Scientist: The starting design is a nanobody against PilY2, a type 4 fimbrial biogenesis protein from Pseudomonadota.

The target sequence is: MKVLPMLLALAVPGLCWAEDPQTFEGAGVVFEVQVEKNLVDIDHRLYRLPNSTVRNGMPSLFQVKPGSVVSYSGTVSQPWSTITDIYIHKQMSEQELAEMIEKEQPRQDGEEQPR

The nanobody sequence is: QVQLVESGGGSVQAGGSLRLSCAASGNTSSIFLTGWFRQAPGKEREGVAALEWKGLIRYYADSVKGRFTVSLDNAKNTVYLQMNSLKPEDTALYYCAATHKPIYYLILPVGNYDYWGQGTQVTVSA

Predicted complex (target, then binder):
């Protein structure tokens, strides 16, 4: 039956009408870059960073690295929201990044718990 | 047990601006998202903007991006919605809402929010 696709299109009107595209913007610190998967971890959340997101003629994926302090914007998507613009404000050293990670963890070591 | 109180609504001519406030009280330390919603007569309530408290990540419906800005004053536990370049179709009762649940996808559906304010009216005349 060659007409089934037409009926299916009429049967899903809610998907076309129910959602506006959602955009987002934020700022944070890059923790990891998976270049081969076009993924970046910012503040422990993965985002898609496609090669089409460029700055200075080069994909931003190749410019960000662990410790990059960034601001970003994009569109909400699955499985990862997609960054369409990203700017590097500064670069933390590896030591600074490691110290920040340690401060963010709960005090699971249980020893010195300063108040 | 979060209480939310909106203020700042009113009447303005098209092209004008208004700033809505959503003052949160009660158990505010674990709020994950605060969202702004609107309901025009005869229409369903829709999400227009949201703010994630921990990272200050801001979300917008495409229909308001570039015109509306959401922000947080941590000291006052107050979320703001700055509405610029207002249009008659922005006329609605505006609500703020909050949730403790970590939501990372489909941020603006009303069903994701547990606590609601009473609403504040925004009227934009041509």
């Amino acid at each position: 039956m060659k007409v089934l696709p037409m009926l299916l299109a009429l049967a899903v009107p809610g998907l076309c009408w129910a959602e506006d595209p959602q955009t987002f913007e934020g700022a944070g610190v890059v923790f990891e870059v998976q270049v081969e998967k076009n993924l970046v971890d910012i503040d422990h959340r993965l985002y898609r960073l496609p090669n089409s997101t460029v700055r200075n003629g080069m994909p931003s994926l190749f410019q960000v690295k662990p410790g990059s302090v960034v601001s970003y914007s994009g569109t909400v998507s699955q499985p990862w929201s997609t960054i369409t613009d990203i700017y590097i404000h500064k670069q933390m050293s590896e030591q600074e990044l490691a110290e920040m990670i340690e401060k963010e963890q709960p005090r699971q070591d249980g020893e010195e718990q300063p108040r | 047990q979060v209480q939310l109180v909106e203020s700042g609504g009113g009447s303005v001519q098209a092209g004008g601006s208004l700033r809505l406030s959503c003052a949160a009280s009660g158990n505010t330390s674990s709020i994950f998202l605060t969202g702004w919603f609107r309901q025009a007569p005869g229409k369903e309530r829709e999400g227009v903007a949201a703010l994630e408290w921990k990272g200050l990540i801001r979300y917008y419906a495409d229909s308001v991006k570039g015109r509306f800005t959401v922000s947080l004053d941590n000291a006052k536990n107050t979320v703001y919605l700055q509405m610029n370049s207002l249009k008659p179709e922005d006329t609605a009762l505006y609500y703020c809402a909050a949730t403790h649940k970590p939501i990372y996808y489909l941020i603006l559906p009303v069903g994701n929010y547990d606590y609601w304010g009473q609403g504040t009216q925004v009227t934009v005349s041509a």

How does it sit?

Colleague: Every structure and binding verdict here comes from computation, not experiment. Numbering is sequential along each chain, with no antibody scheme.

The binder's CDR2 and adjoining framework run along a target strand, with Arg58 and Tyr60 pairing backbone to backbone with target Glu25 and Thr23. Binder Arg58 also forms a salt bridge with Glu25, as binder Glu52 does with target Arg45. Binder Ile57 and Tyr59 cover target Phe24, while CDR3 reaches target Gln22, Arg45 and Gln78.

Scientist: What happens with Glu52Lys and Tyr104Asp together?

Colleague: The mutant scores far below the start. Both original residues contact target Arg45, and no reliable pose emerges after the swaps. Lysine probably repels that arginine, though either swap could be responsible.

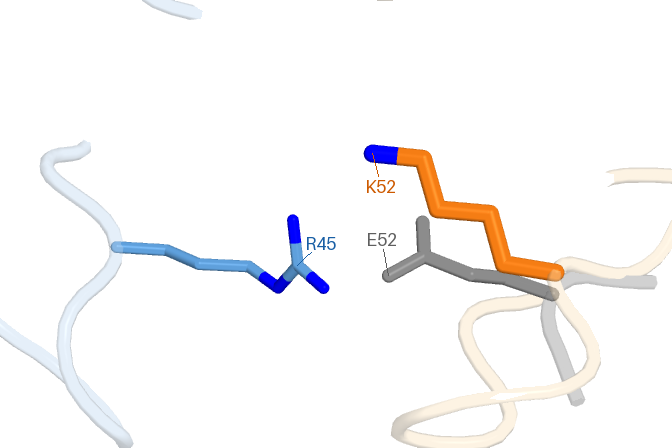
Glu52Lys is shown near target Arg45, with the old side chain gray, the new one orange and target residues blue. In every panel, a dashed line is a polar contact in that particular model; the discussion ignores those that don't recur across predictions.

Scientist: And Phe32Glu?

Colleague: Predicted binding is much weaker, and the placement becomes uncertain. This CDR1 phenylalanine has no steady target contact in the starting design, so the contacts don't explain the loss.

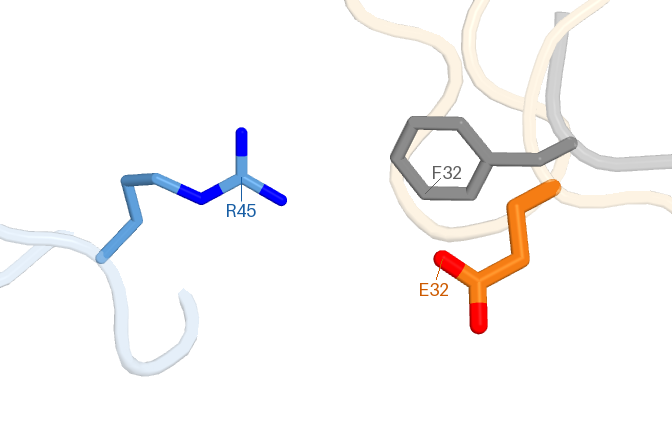
Phe32Glu is shown with target Arg45.

Scientist: What about Gly55Phe?

Colleague: It ranks far lower. The CDR2 glycine has no stable partner, and the mutant cannot be placed reliably. A bulky ring may not fit here.

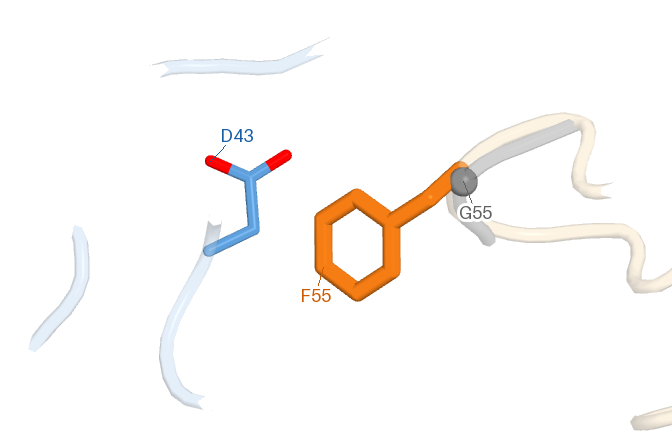
Gly55Phe is overlaid on the earlier pose near target Asp43.

Scientist: How do Arg58Ala and Tyr104Leu fare?

Colleague: The pair is far inferior by the score, with no dependable pose. Alanine cannot keep the salt bridge to target Glu25, and leucine replaces the ring against target Arg45. Either loss could matter.

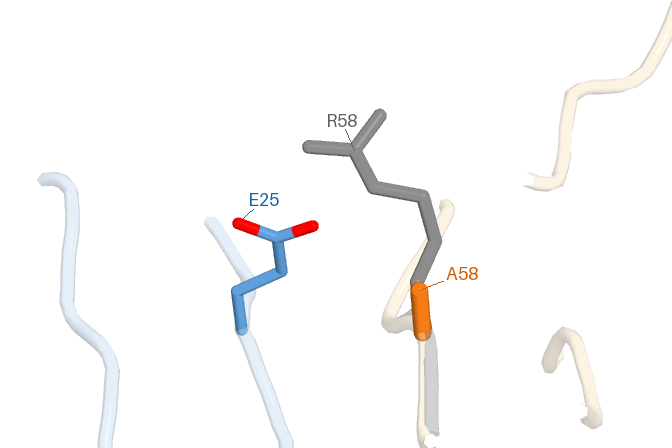
Arg58Ala is overlaid on the earlier pose beside target Glu25.

Scientist: What comes of Ser30Gly with Gly55Arg?

Colleague: This mutant scores above the start and becomes the incumbent, the design that further swaps build on. Position 30 in CDR1 has no steady contact either way. Binder Arg55 gains a hydrogen bond to the backbone of target Asp43, which plausibly outweighs sitting near the like-charged target Arg45, although this pair alone cannot assign credit.

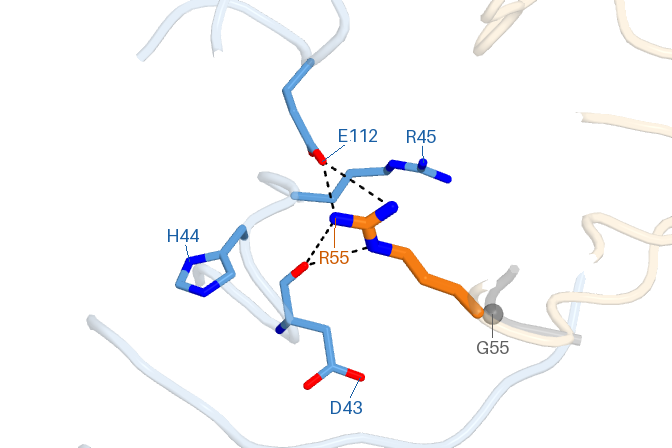
Gly55Arg is shown with target Asp43, His44, Arg45 and Glu112.

Scientist: And Leu106Asn in CDR3?

Colleague: It is predicted to improve binding and is kept. Both side chains only graze target Gln22 and Val76, and binder Arg55 now lies near another positive charge, target Arg107. Neither observation explains the gain.

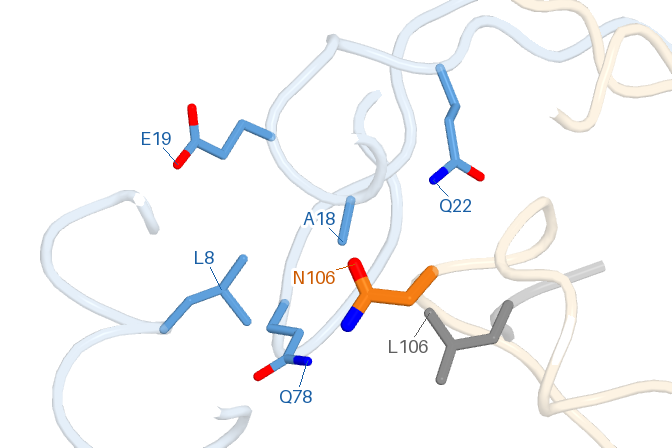
Leu106Asn is shown with target residues including Gln22 and Gln78.

Scientist: What does Thr28Val do?

Colleague: It ranks about level with the incumbent, so threonine stays. Neither side chain at this CDR1 position engages the target. Binder Arg55 is no longer close to target Arg107, with no evident benefit.

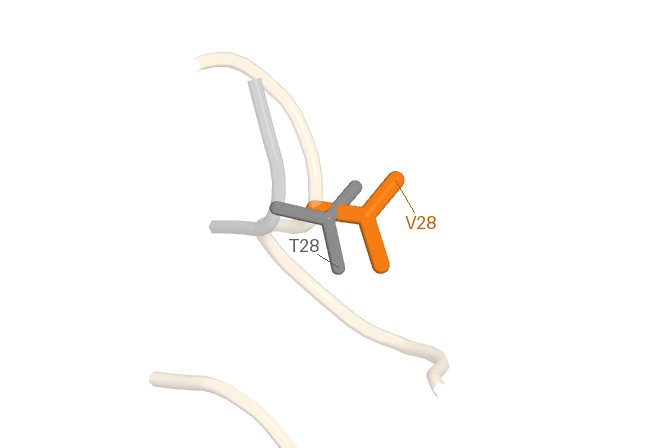
Thr28Val is shown with no target residue near enough to draw.

Scientist: How about Lys54Pro with Pro109Ser?

Colleague: Predicted binding is far weaker. Position 54 in CDR2 has no steady contact before or after, while serine in CDR3 loses the proline's packing against target Trp17. The binder shifts, losing the salt bridge from its Arg58 to target Glu25, a Tyr60 backbone hydrogen bond to target Thr23, and Arg55's packing on target Arg45. Adding or removing a proline could reshape either loop.

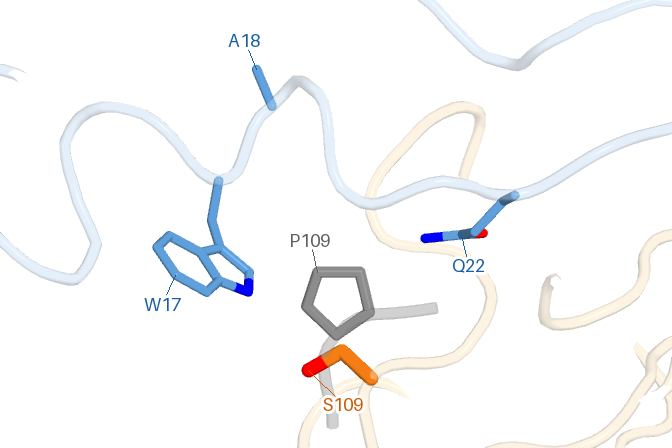
Pro109Ser is shown with target Trp17, Ala18 and Gln22.

Scientist: And Glu52Thr with Arg58Ser?

Colleague: That mutant scores far below the incumbent and has no trustworthy pose. Short, neutral side chains cannot form the salt bridges to target Arg45 and Glu25, which suggests that at least one of those bridges anchors CDR2.

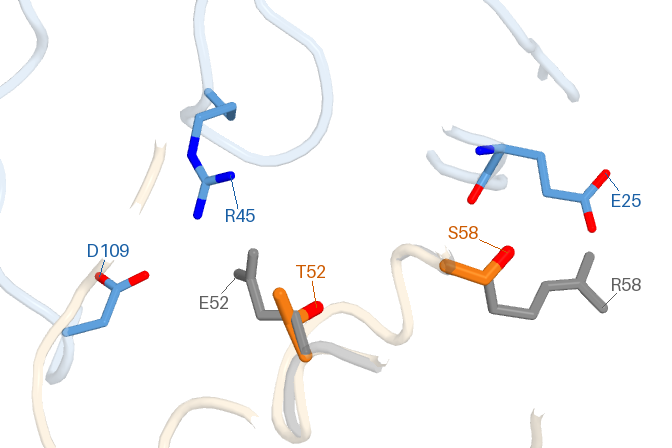
Arg58Ser and Glu52Thr are overlaid on the earlier pose with target Glu25, Arg45 and Asp109.

Scientist: What about Arg55Phe with Pro109Asp?

Colleague: Together they are predicted to impair binding severely, leaving the placement unresolved. Phenylalanine's side chain cannot hydrogen bond to target Asp43, and aspartate seems a poor substitute for proline against target Trp17. Their effects cannot be separated.

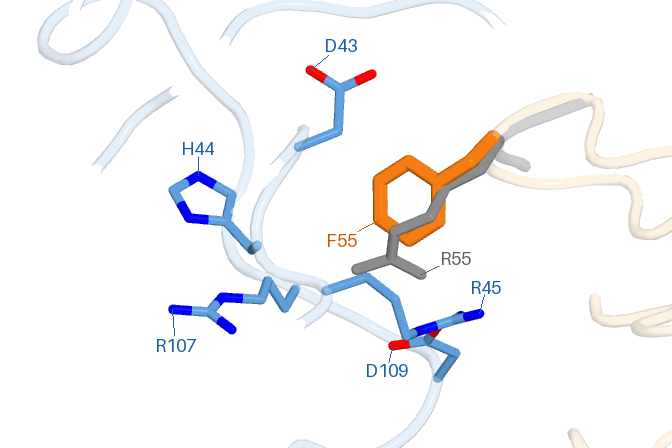
Arg55Phe is overlaid on the earlier pose with target residues including Asp43, Arg45 and Arg107.

Scientist: How does Tyr105Arg fare?

Colleague: It ranks far lower. In the incumbent, this CDR3 tyrosine lies against target Ser77, Gln78 and Pro79 and hydrogen bonds to the Pro79 backbone. Arginine keeps all but the Ser77 contact, and binder Asn106 gains a hydrogen bond to target Gln22. Such modest changes hardly explain the drop, though a flat, neutral ring may suit this loop better than a flexible cation.

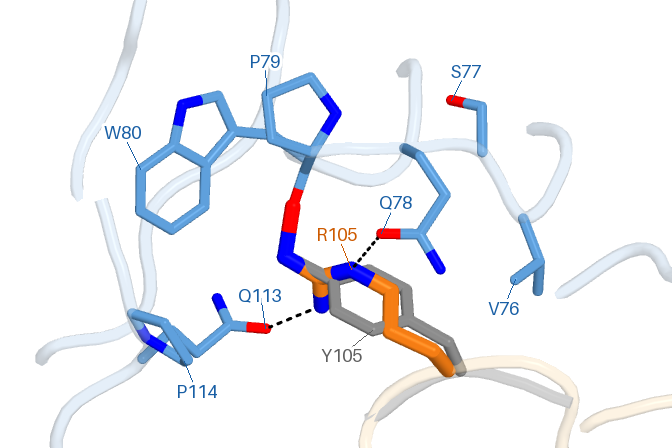
Tyr105Arg is shown with target residues including Ser77, Gln78 and Pro79.

Scientist: And Ile57Leu with Pro102Arg?

Colleague: The mutant is far inferior by the score. Binder residue 57 now rests on target Tyr72 instead of Phe24, while Arg102 in CDR3 hydrogen bonds to target Gln108, where proline had no steady partner. Losing either the Phe24 packing or proline's rigidity may cost more than that bond returns.

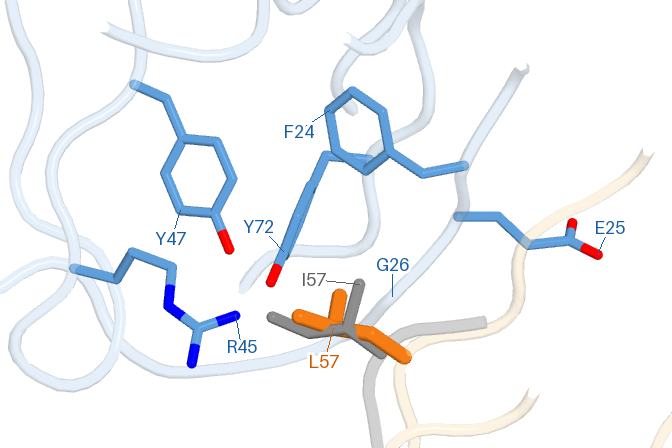
Ile57Leu is shown with target residues including Phe24 and Tyr72.

Scientist: What happens with Arg55Ile?

Colleague: Predicted binding is weaker. Isoleucine loses the hydrogen bond to target Asp43 and only brushes target Arg45, which arginine lay against. Binder Asp62 gains backbone pairing and packing with target Pro21, apparently too little to compensate.

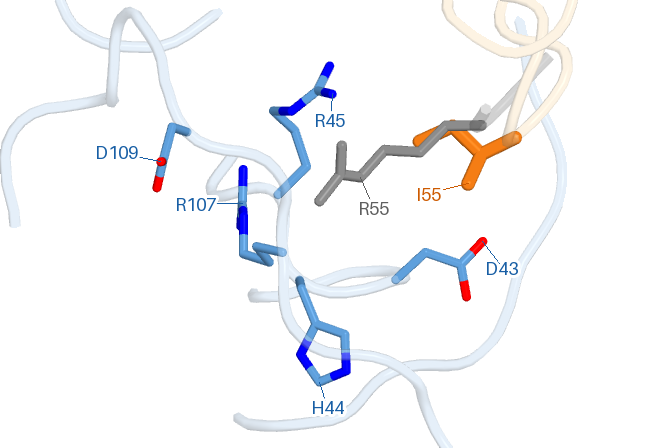
Arg55Ile is shown with target residues including Asp43 and Arg45.

Scientist: And Arg55Gly?

Colleague: It scores below the incumbent. Glycine gives up the contacts with target Asp43 and Arg45. Because binder Gly30 remains, this reversal shows that Arg55 itself contributes to the prediction, probably through its reach and hydrogen bonding.

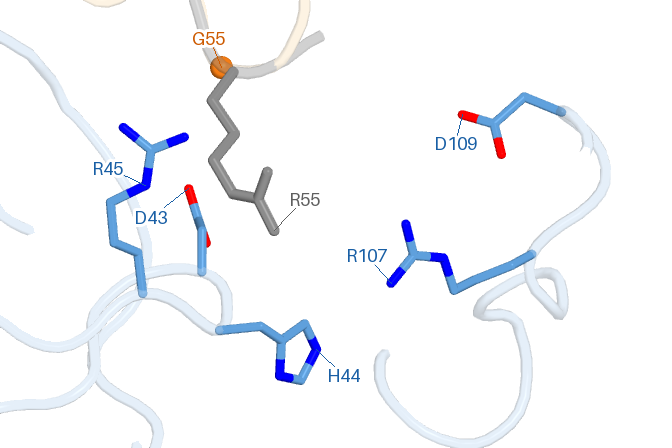
Arg55Gly is shown with target residues including Asp43, His44 and Arg45.

Scientist: What does Tyr104Trp do?

Colleague: It ranks higher and becomes the incumbent. Tryptophan keeps the contact with target Arg45 and also reaches target Gln113, while binder Asp62 and Pro102 settle against target Pro21 and Gly110, respectively. The larger ring plausibly offers a broader face to the arginine and its surroundings.

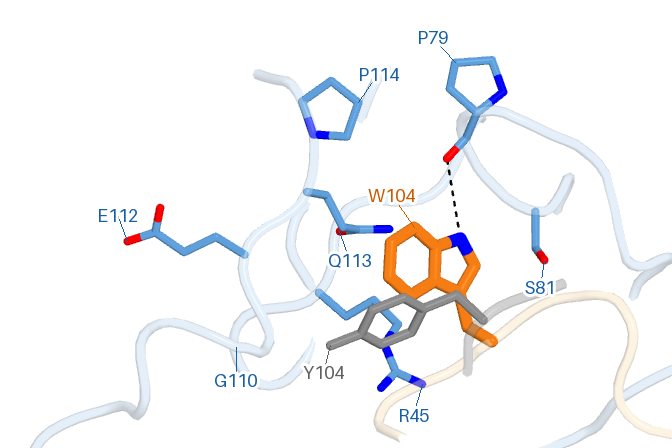
Tyr104Trp is shown with target residues including Arg45, Gly110 and Gln113.

Scientist: How about Phe32Asn?

Colleague: Predicted binding is essentially unchanged, and phenylalanine stays. Its ring now touches target Glu111, a contact that asparagine loses at no clear cost. The earlier drop with glutamate may therefore reflect the added charge more than the missing ring, although the surrounding design differs.

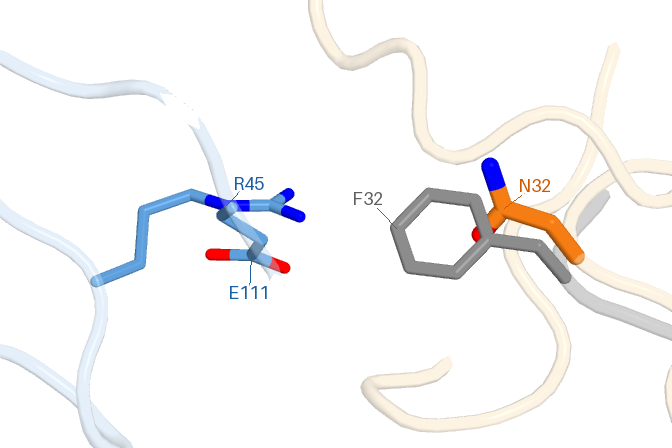
Phe32Asn is shown with target Arg45 and Glu111.

Scientist: Which design ranks highest overall?

Colleague: The one carrying Ser30Gly, Gly55Arg, Tyr104Trp and Leu106Asn. It scores far above the start, and its interface is predicted with confidence.

Its sequence is: QVQLVESGGGSVQAGGSLRLSCAASGNTSGIFLTGWFRQAPGKEREGVAALEWKRLIRYYADSVKGRFTVSLDNAKNTVYLQMNSLKPEDTALYYCAATHKPIWYNILPVGNYDYWGQGTQVTVSA

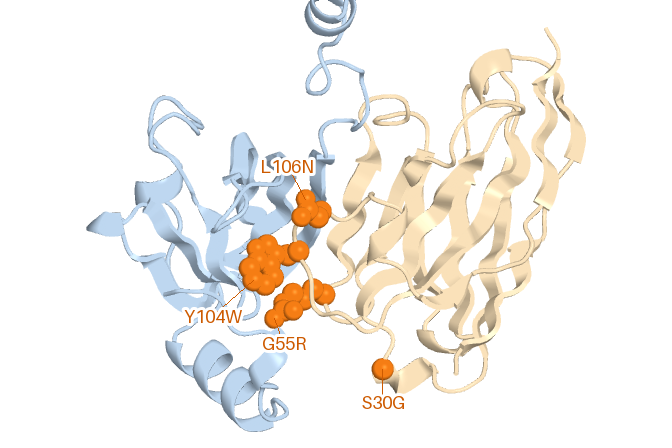
The final complex shows the target in pale blue and the binder in pale orange, with side chains that differ from the start as orange spheres.

Scientist: So what does this target want from a binder?

Colleague: The predictions favor backbone pairing along target Thr23 and Glu25, hydrophobic cover of target Phe24 by binder Ile57 and Tyr59, and CDR3 backbone hydrogen bonds to target Gln22. They also appear to favor complementary charges, with binder Glu52 facing target Arg45 and binder Arg58 facing target Glu25. The evidence for positions 52, 57 and 58, however, comes only from paired swaps.

Single swaps give firmer guidance on the binder. Position 55 does best with arginine, a long hydrogen bond donor reaching the target Asp43 backbone. Position 104 favors tryptophan's broad ring against target Arg45, and position 105 favors tyrosine beside target Gln78. Asparagine outranks leucine at 106 for unclear reasons.

The predictions argue against glutamate at 32, arginine at 105, and phenylalanine, isoleucine or glycine at 55. Proline changes at 54, 102 and 109 also call for caution, since each belongs to a pair with much weaker predicted binding.